# Editing a minibinder against a Streptomyces carrier domain-containing protein

The target is a carrier domain-containing protein from Streptomyces.

Target sequence: MSEISDLPMLPTKQELHVWLTQVVADYLGNPPDALDPAKPLAEAGLDSVYALSICGEIEETLDVAVEPTLAWDHPSIDAITDHLHGIISTR

Starting binder sequence: GEEDDEERRERLKRRFRRIARMLVRLFRRLMREAERGDLSSEEIFRFKEILRDIMAKAPQIDDEEIKEIMEDVADDFERKLDRLIAAR

Structure prediction before any mutation:
């Protein structure tokens, strides 16, 4: 709980970006400021199993549906953030 | 302490439940694509890669119950995938 920031009901893109960076960093065991948000997640060391777990965490936190292929379709923190913000902005 | 270990164990359980849920959904997608004649070698390979990654992570888990569940889920889906491929 205390290691990852809570999101407000209608988060800004920047708030989503900060949150998602923290989530990915926790899975990788890195500090968030060590991540390159434009780098493909597979190149940053995020394996396919963790990619699936992140989908589940996104759905639970944001109360949205995402495809299990999310990290293949949107392969960076920047790309996932843009996609999620698009979903939230149109719901 | 024991509370820190219990929190870690619960976090690990939550992560695997998420993985299992997404794996079920991904396999249902593969089934639909197979029925449409659209199931590709790339999609099959990706699904097999996920199952291999689960099996690779299982020995690293220091909770025997979770480890066994991970291995059982991966084995079950491997069999399901083999049957799906054989039926197309």
């Amino acid at each position: 709980m205390s290691e990852i920031s809570d999101l407000p009901m209608l988060p800004t893109k920047q708030e989503l970006h900060v949150w998602l960076t923290q989530v990915v960093a926790d899975y990788l065991g890195n500090p968030p400021d060590a991540l390159d948000p434009a780098k493909p997640l597979a190149e940053a060391g995020l394996d396919s199993v963790y990619a699936l777990s992140i989908c589940g965490e996104i759905e639970e936190t944001l109360d949205v549906a995402v495809e299990p292929t999310l990290a293949w379709d949107h392969p960076s923190i920047d790309a996932i953030t843009d996609h999620l913000h698009g979903i939230i902005s149109t719901r | 302490g024991e509370e820190d270990d219990e929190e870690r164990r619960e976090r690990l359980k939550r992560r695997f439940r998420r993985i299992a849920r997404m794996l079920v959904r991904l396999f249902r997608r593969l089934m639909r694509e197979a029925e449409r004649g659209d199931l590709s070698s790339e999609e099959i390979f990706r699904f097999k890669e996920i199952l291999r990654d689960i099996m690779a992570k299982a020995p690293q888990i220091d909770d025997e119950e979770i480890k066994e569940i991970m291995e059982d889920v991966a084995d079950d889906f491997e069999r399901k995938l083999d049957r799906l491929i054989a039926a197309r």

All structures and binding changes described here are computed by a model, not measured.

## Candidate 1: Arg25Lys, Glu49Thr and Ala87Gln

Arg25, on binder helix 1, forms a salt bridge with target Glu59 and a hydrogen bond to the backbone of target Val66. Glu49, on helix 2, grazes target Ser48, while Ala87, on helix 3, has no lasting contact.

In summary, the prediction for these edits is a large improvement, making this candidate the incumbent, the design on which further edits are made. Lys25 keeps arginine's interactions and also rests against target Pro68. Binder Met22 and Leu23 gain packing against target Gly56 and Leu52, respectively. Neither Thr49 nor Gln87 steadily touches the target. A closer fit of helix 1 may explain the gain, but no single edit can be credited.

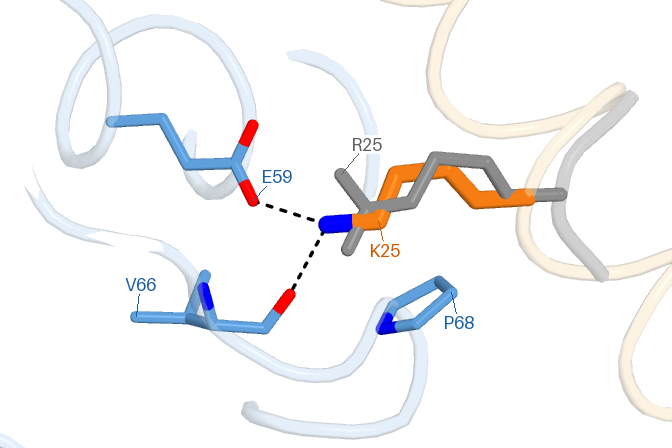
Arg25Lys beside target Glu59, Val66 and Pro68, with the old side chain gray, the new one orange and target residues blue. Throughout, dashed lines are the polar contacts of just the one model drawn; a bond that most other predictions lack is treated as absent in the text.

## Candidate 2: Arg18Phe and Ile54Leu

Arg18, on helix 1, lies across target Gly56, Glu57 and Glu60, pairing with the glutamates' charges. Binder Ile54, on helix 2, rests on target Val49.

These edits are expected to improve binding, and both are carried forward. Phe18 covers the same patch plus target Ser53, and Leu54 stays on Val49. Binder Arg14 and Arg17 take over the salt bridges to Glu57 and Glu60. Glycine leaves a shallow hollow on a helix, so a flat ring plausibly suits the surface around Gly56, though Leu54 may also contribute.

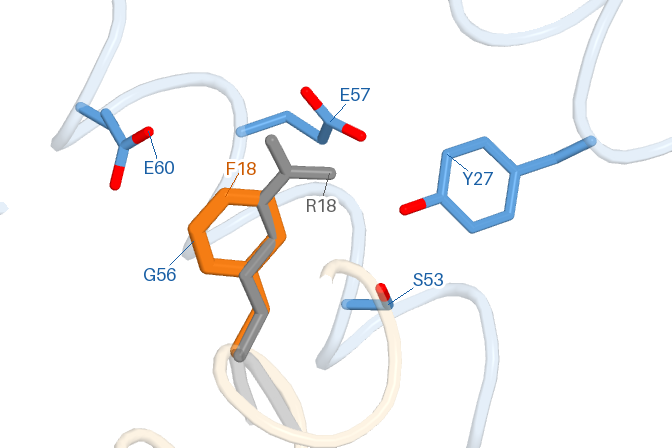
Arg18Phe with target Tyr27, Ser53, Gly56, Glu57 and Glu60.

## Candidate 3: Arg14Met and Lys57Tyr

Arg14, on helix 1, pairs with target Glu57. Lys57, on helix 2, pairs with target Asp47 while lying against Val49 and Tyr50.

Owing to these edits, the modelled complex weakens, and the incumbent stays. Met14 has no stable contact, and Tyr57 retains only the packing against Tyr50. Removing positive charges that face an acidic surface is the likely cost, though the share of each edit is unknown.

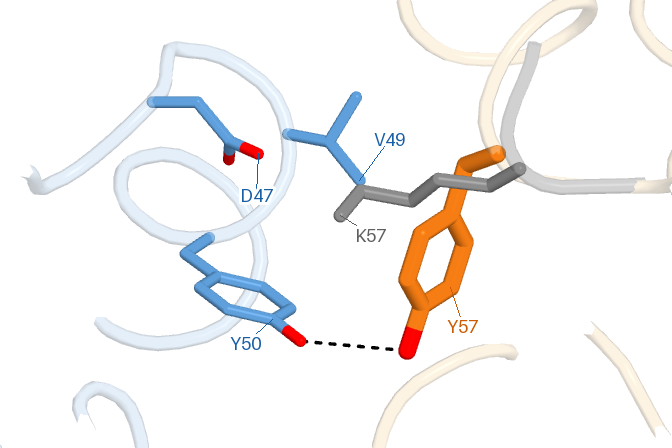
Lys57Tyr with target Asp47, Val49 and Tyr50.

## Candidate 4: Phe18Thr, Met22Ile and Lys25His

These positions run along one face of helix 1. Phe18 covers the target's Gly56 patch, Met22 nestles among target Leu52, Cys55, Glu59 and Pro68, and Lys25 reaches target Glu59, Val66 and Pro68.

The variant is predicted to show far weaker binding than the incumbent and is dropped. The model cannot place it reliably, so there are no new contacts to read. Threonine and isoleucine both branch near the backbone and may be poor substitutes for a broad ring and a long, flexible chain.

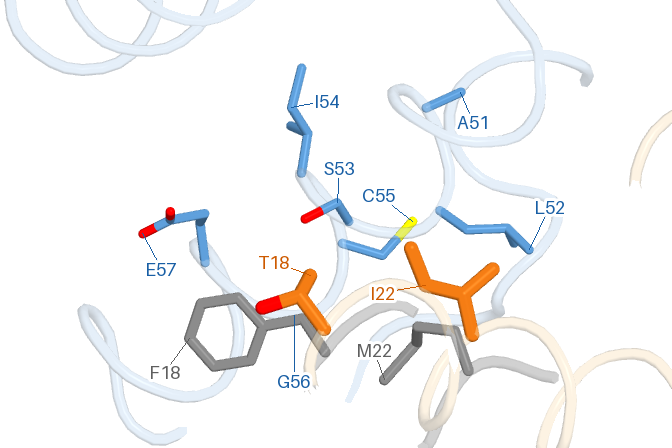
Phe18Thr and Met22Ile, laid onto the incumbent's pose, near target Leu52, Ser53, Cys55 and Gly56.

## Candidate 5: Arg11Gln and Lys25Arg

Arg11, early in helix 1, only brushes target Asp26. Lys25, which contacts target Glu59, Val66 and Pro68, reverts to its starting identity.

For this variant, computed binding is about on par with the incumbent's, and neither edit is kept. Gln11 hydrogen-bonds to Asp26, while Arg25 holds Glu59 and Val66 but gives up Pro68. Either lysine alone does not account for the gain in candidate 1, or Gln11 offsets its loss.

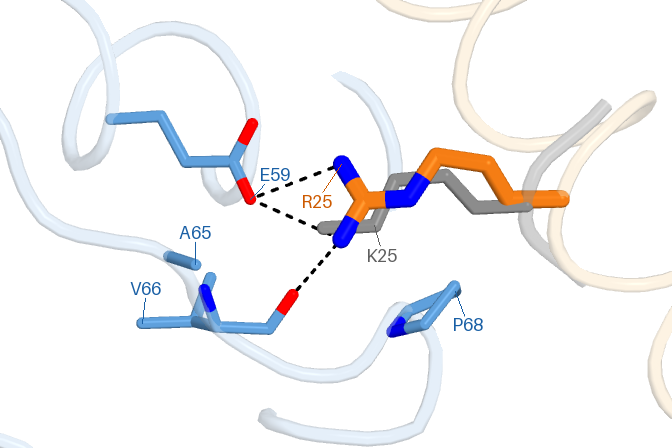
Lys25Arg with target Glu59, Ala65, Val66 and Pro68.

## Candidate 6: Ile19Gln and Leu54Val

Ile19, on helix 1, and Leu54, on helix 2, both press against target Val49. Ile19 also meets target Ser53.

The predicted verdict on this pair is a setback, so the incumbent stands. Both new residues keep those partners, and Gln19 adds a hydrogen bond to Ser53, but binder Lys57 slips off target Tyr50. The contacts do not clearly explain the loss. Glutamine's long polar chain may fit poorly beside Val49, or the shorter valine may cover it less well.

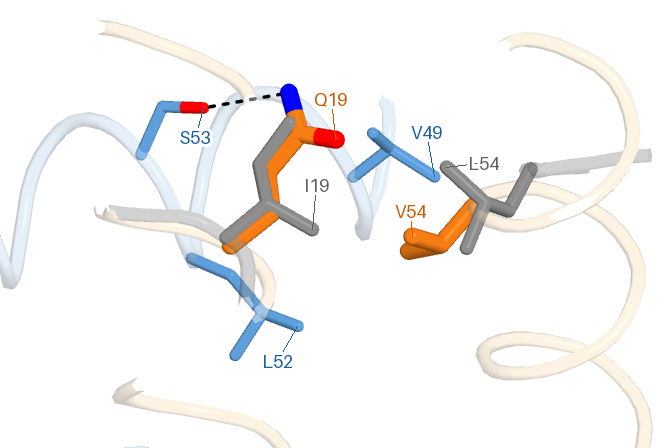
Ile19Gln and Leu54Val with target Val49, Leu52 and Ser53.

## Candidate 7: Arg14Lys and Phe18Tyr

On helix 1, Arg14 forms a salt bridge with target Glu57, and Phe18 spans target Ser53, Gly56, Glu57 and Glu60.

The edits are expected to leave binding much as it is, and are not adopted. Lys14 loses the bridge and only skims Glu60. Tyr18 keeps the ring's packing and adds a hydrogen bond to Glu60. Preserved coverage of the patch probably matters more than this exchange of polar contacts.

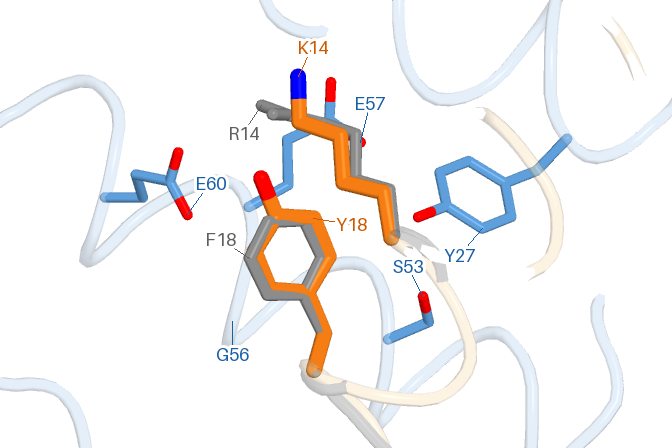
Phe18Tyr and Arg14Lys with target Ser53, Gly56, Glu57 and Glu60.

## Candidate 8: Arg15Leu, Leu26Val and Asp53Thr

Arg15, on helix 1, pairs with target Asp26, leans on Tyr27 and makes a backbone hydrogen bond to Ser53. Further along, binder Leu26 touches target Pro68. Asp53, on helix 2, lightly meets target Ser48 and Val49.

With these edits, the predicted complex weakens greatly, and the candidate is discarded. No dependable binding arrangement emerges. Losing Arg15's charge and reach is a reasonable suspect, but the other edits, which put branching close to the helical backbone, cannot be excluded.

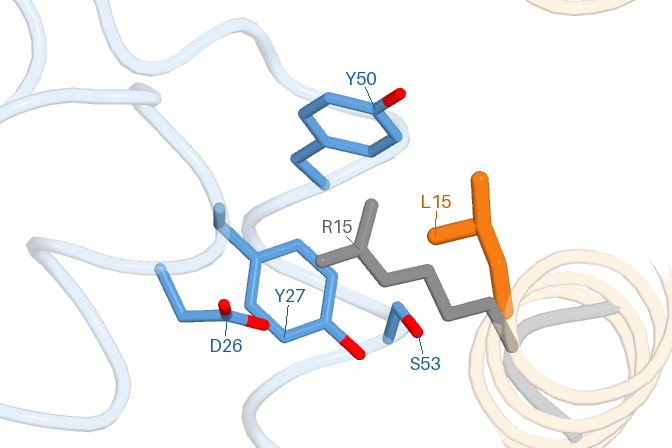
Arg15Leu, laid onto the incumbent's pose, near target Asp26, Tyr27, Tyr50 and Ser53.

## Candidate 9: Arg15Ile, Phe18Tyr and Met22Trp

Along helix 1, Arg15 engages target Asp26, Tyr27 and Ser53, Phe18 covers the Gly56 patch, and Met22 fits among target Leu52, Cys55, Glu59 and Pro68.

This variant will, by prediction, bind far more weakly than the incumbent, which remains. Ile15 finds packing but cannot pair with Asp26, and Tyr18 misses Ser53. Trp22 extends to target Gly56 and Val66, while binder Arg17, Arg21 and Lys25 lose polar contacts. Since tyrosine is tolerated in candidate 7, the likelier causes are the missing arginine and a tryptophan bulky enough to displace its neighbors.

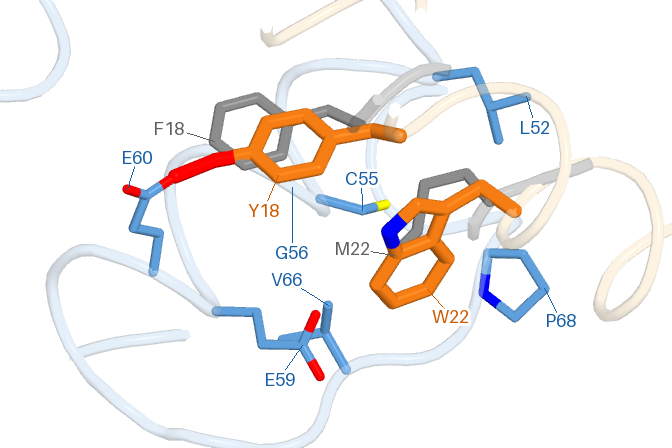
Met22Trp and Phe18Tyr with target Leu52, Cys55, Gly56, Glu59, Glu60 and Pro68.

## Candidate 10: Leu23Gly and Arg46Glu

Leu23, on helix 1, touches target Leu52. Arg46, on helix 2, lies against target Trp72.

The computed result for this pair is a large setback, and both edits are left behind. Gly23 makes no lasting contact, Glu46 hardly reaches Trp72, and binder Ile50 separates from Leu52. Glycine may destabilize the helix and leave a cavity. Glutamate probably suits an aromatic face less well than arginine does, and it brings negative charge toward an acidic target.

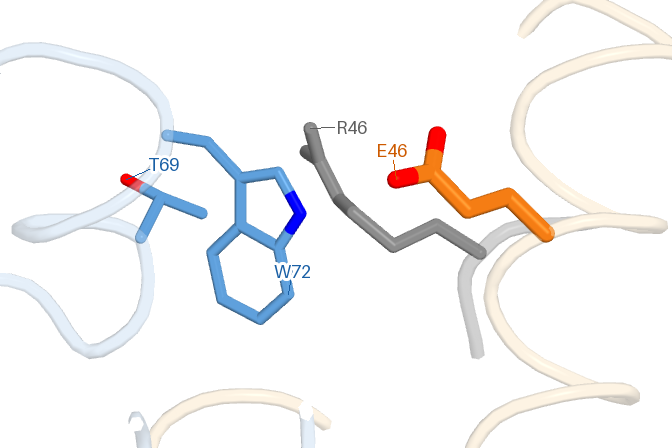
Arg46Glu with target Thr69 and Trp72.

## Candidate 11: Arg46His and Ile50Arg

Arg46 and Ile50 sit a turn apart on helix 2, both against target Trp72. Ile50 also contacts target Leu52.

These edits are expected to weaken binding severely, so the incumbent is retained. The binder adopts a different pose in which neither new residue holds on to the target. A long, charged side chain at position 50 probably cannot fit the nonpolar site, and histidine may lack the reach needed at 46.

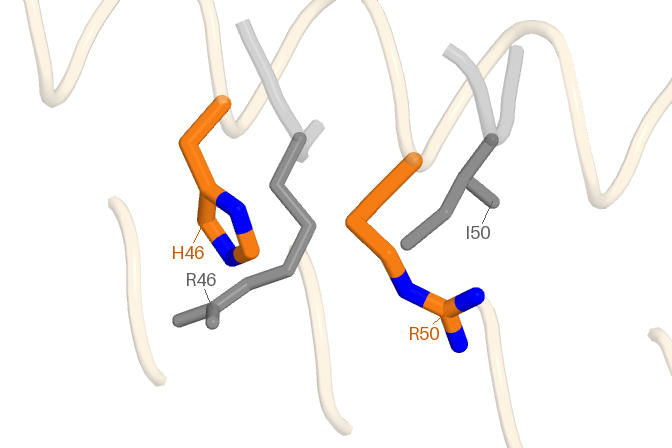
Ile50Arg and Arg46His, with the incumbent laid onto the candidate's pose and no target residue near enough to draw.

## Candidate 12: Asp53Glu and Lys57Arg

On helix 2, Asp53 just reaches target Ser48 and Val49. Lys57 pairs with target Asp47 and lies along Val49 and Tyr50.

After these edits, the modelled complex holds about as before, and the incumbent is unchanged. Arg57 preserves lysine's contacts and adds a hydrogen bond to Tyr50. Glu53 bonds to the Ser48 backbone but approaches the negative Asp47, so repulsion may cancel the benefit of the new bonds.

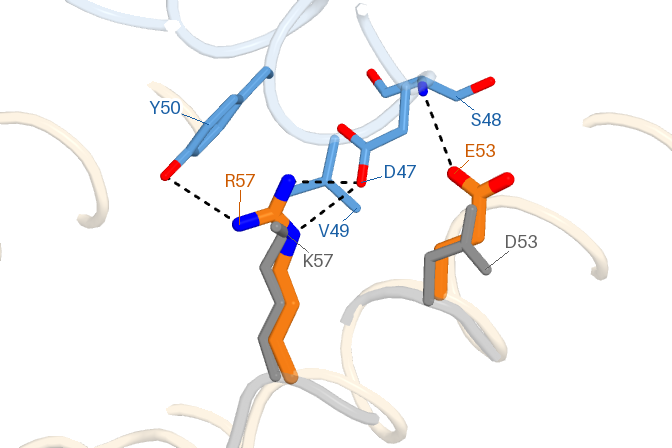
Lys57Arg and Asp53Glu with target Asp47, Ser48, Val49 and Tyr50.

## Candidate 13: Leu26Arg and Ile50Ala

Leu26, on helix 1, covers target Pro68, while Ile50, on helix 2, covers target Leu52 and Trp72.

The variant is predicted to bind much more weakly than the incumbent and is set aside. Its placement is too uncertain to interpret contacts. Adding a charge at one position and removing most of the side chain at the other plausibly spoils the match to this hydrophobic surface.

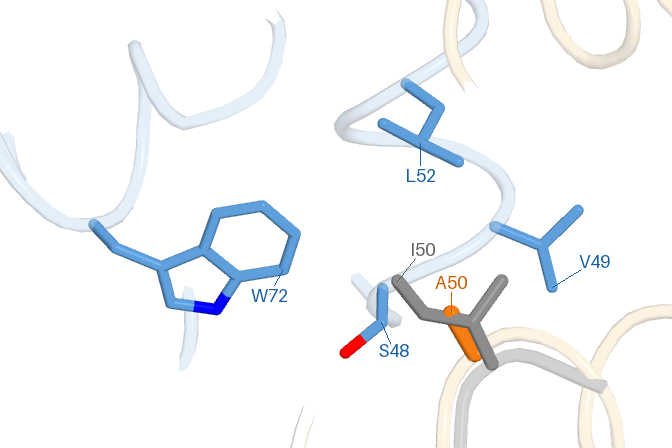
Ile50Ala, laid onto the incumbent's pose, near target Ser48, Val49, Leu52 and Trp72.

## Candidate 14: Phe18Gly and Glu64Pro

Phe18, on helix 1, lies over target Ser53, Gly56, Glu57 and Glu60. Glu64, on helix 3, has no regular partner on the target.

Assessed against the incumbent, this variant has weaker computed binding and is not kept. Gly18 scarcely meets Gly56, and binder Ile19 loses its hold on target Val49. Uncovering the patch is a likely cost. Glycine and proline also both disfavor helices, so Pro64 could do harm without touching the target.

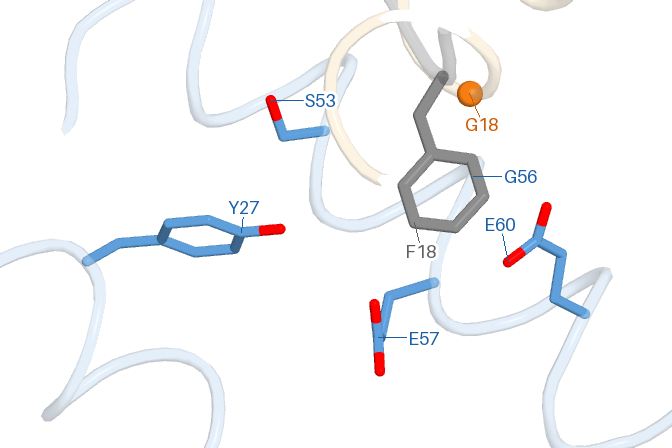
Phe18Gly with target Tyr27, Ser53, Gly56, Glu57 and Glu60.

## Candidate 15: Ile19Thr and Ile50Val

Ile19, on helix 1, contacts target Val49 and Ser53. Ile50, on helix 2, contacts target Leu52 and Trp72. Each replacement is smaller but still branched.

The prediction for this pair is an improvement, and the candidate becomes the incumbent. Thr19 hydrogen-bonds to the Val49 backbone and sits against Val49 and Leu52, while Val50 keeps isoleucine's partners. Binder Arg15 gains contact with target Tyr50, and binder Leu26 with Trp72, although binder Leu23 leaves Leu52. Modest trimming may let the helices settle closer, with the new hydrogen bond helping, but neither edit is tested alone.

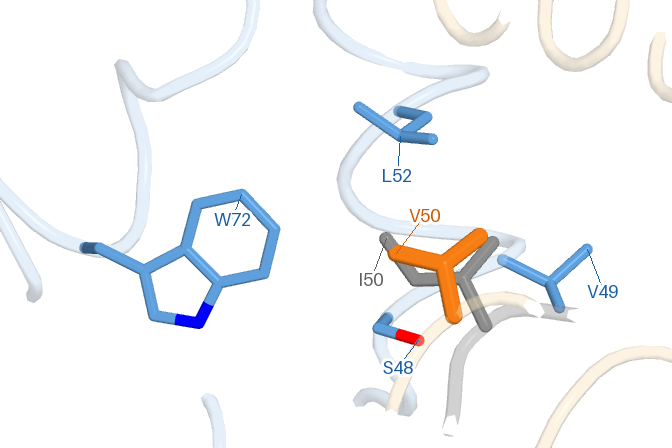
Ile50Val with target Ser48, Val49, Leu52 and Trp72.

## Candidate 16: Phe18Leu and Lys25Glu

On helix 1, Phe18 covers the target's Gly56 patch. Lys25 pairs with target Glu59, bonds to the Val66 backbone and touches Pro68.

These edits are expected to leave binding roughly unchanged, and the incumbent stays. Leu18 covers the same residues as the ring, suggesting that aromaticity is not essential. Glu25 retains only a glancing contact with Pro68. That a charge reversal is tolerated suggests the Glu59 bridge contributes little, unless Leu18 or new packing elsewhere compensates.

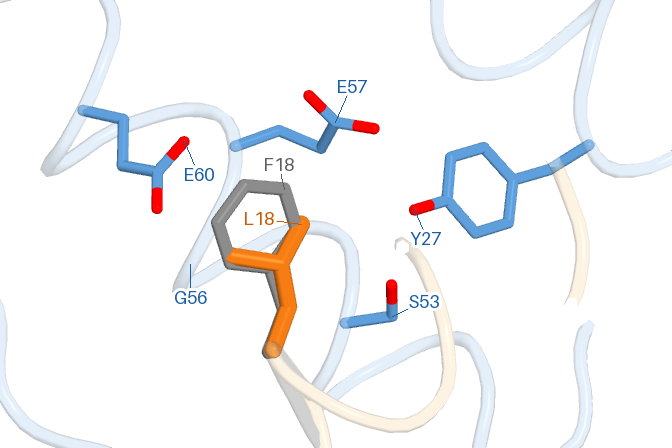
Phe18Leu with target Tyr27, Ser53, Gly56, Glu57 and Glu60.

## Candidate 17: Asp4Glu and Asp53Gln

Asp4, near the start of helix 1, has no persistent target contact. Asp53, on helix 2, now hydrogen-bonds to the backbone and side chain of target Ser48.

Under these edits, the predicted complex remains about as strong, and neither is carried forward. Glu4 is likewise unengaged, and Gln53 reproduces the bonds to Ser48. Those bonds apparently do not require a negative charge.

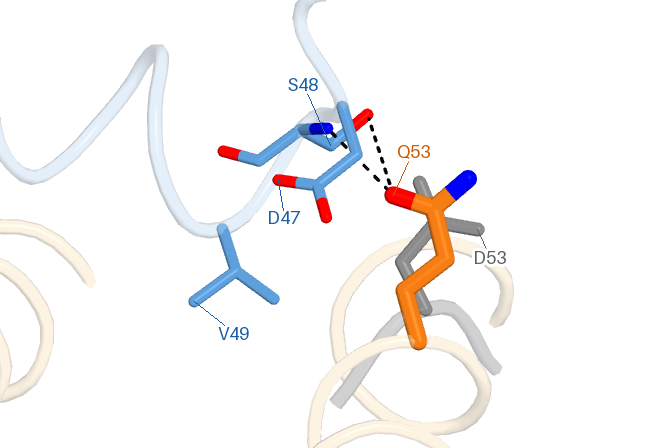
Asp53Gln with target Asp47, Ser48 and Val49.

## Candidate 18: Phe18Tyr and Asp53Glu

Phe18, on helix 1, rests on the target's Gly56 patch, and Asp53, on helix 2, bonds to target Ser48.

The variant is predicted to bind about as well as the incumbent, which keeps its place. Tyr18 covers the same surface, and Glu53 maintains the Ser48 bonds while nearing the like charge of target Asp47. Binder Arg14 loses its bridge to target Glu57. These conservative edits seem to preserve the contacts that matter most.

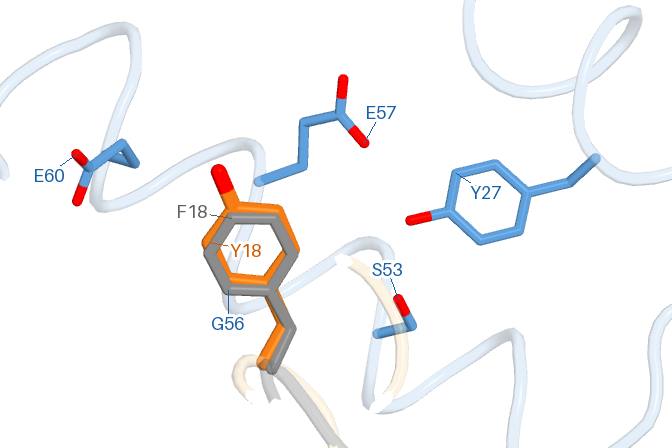
Phe18Tyr with target Tyr27, Ser53, Gly56, Glu57 and Glu60.

## The resulting design

Candidate 15 is the best overall, with a confidently modelled interface and far better predicted binding than the start. It carries Arg18Phe, Ile19Thr, Arg25Lys, Glu49Thr, Ile50Val, Ile54Leu and Ala87Gln.

Final binder sequence: GEEDDEERRERLKRRFRFTARMLVKLFRRLMREAERGDLSSEEIFRFKTVLRDLMAKAPQIDDEEIKEIMEDVADDFERKLDRLIAQR

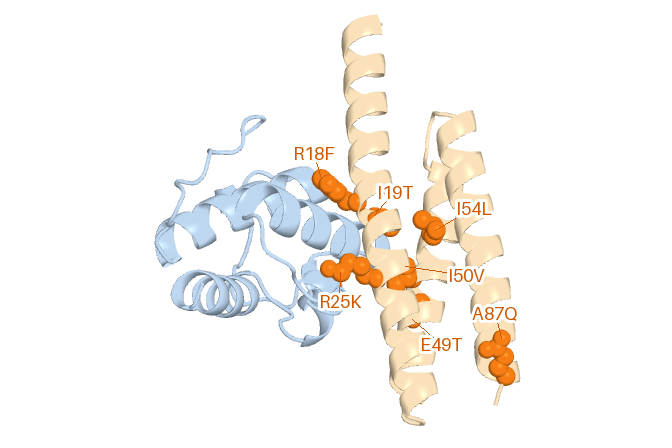
The final complex, with the target pale blue, the binder pale orange and side chains that differ from the start shown as orange spheres.

## What this target wants from a binder

The predictions favor a closely fitted, mostly nonpolar center on binder helices 1 and 2, though edits made in groups leave each position's role an inference. Position 18 suits phenylalanine, tyrosine or leucine over target Gly56. Flexible Met22 fits between target Leu52 and Pro68, while Leu26 and a valine or isoleucine at 50 cover target Pro68, Trp72 and Leu52. Compact Thr19 and nonpolar Leu54 meet target Val49.

Around that center, the predictions favor long, positive side chains: Arg15 at target Asp26, lysine or arginine at 57 beside target Asp47, and Arg46 against Trp72. Binder Arg21 and Arg29 also pair with target Glu59 and Glu67, but their importance is untested. Positions 14 and 25 appear more forgiving, and position 53 accepts aspartate, glutamate or glutamine as a hydrogen-bonding partner for target Ser48.

The changes to avoid, as far as these predictions go, are removing the positive charge at 15, 46 or 57, placing arginine at 26 or 50, shrinking 50 to alanine, putting a bulky or branched residue at 22, and introducing glycine or proline into the helices.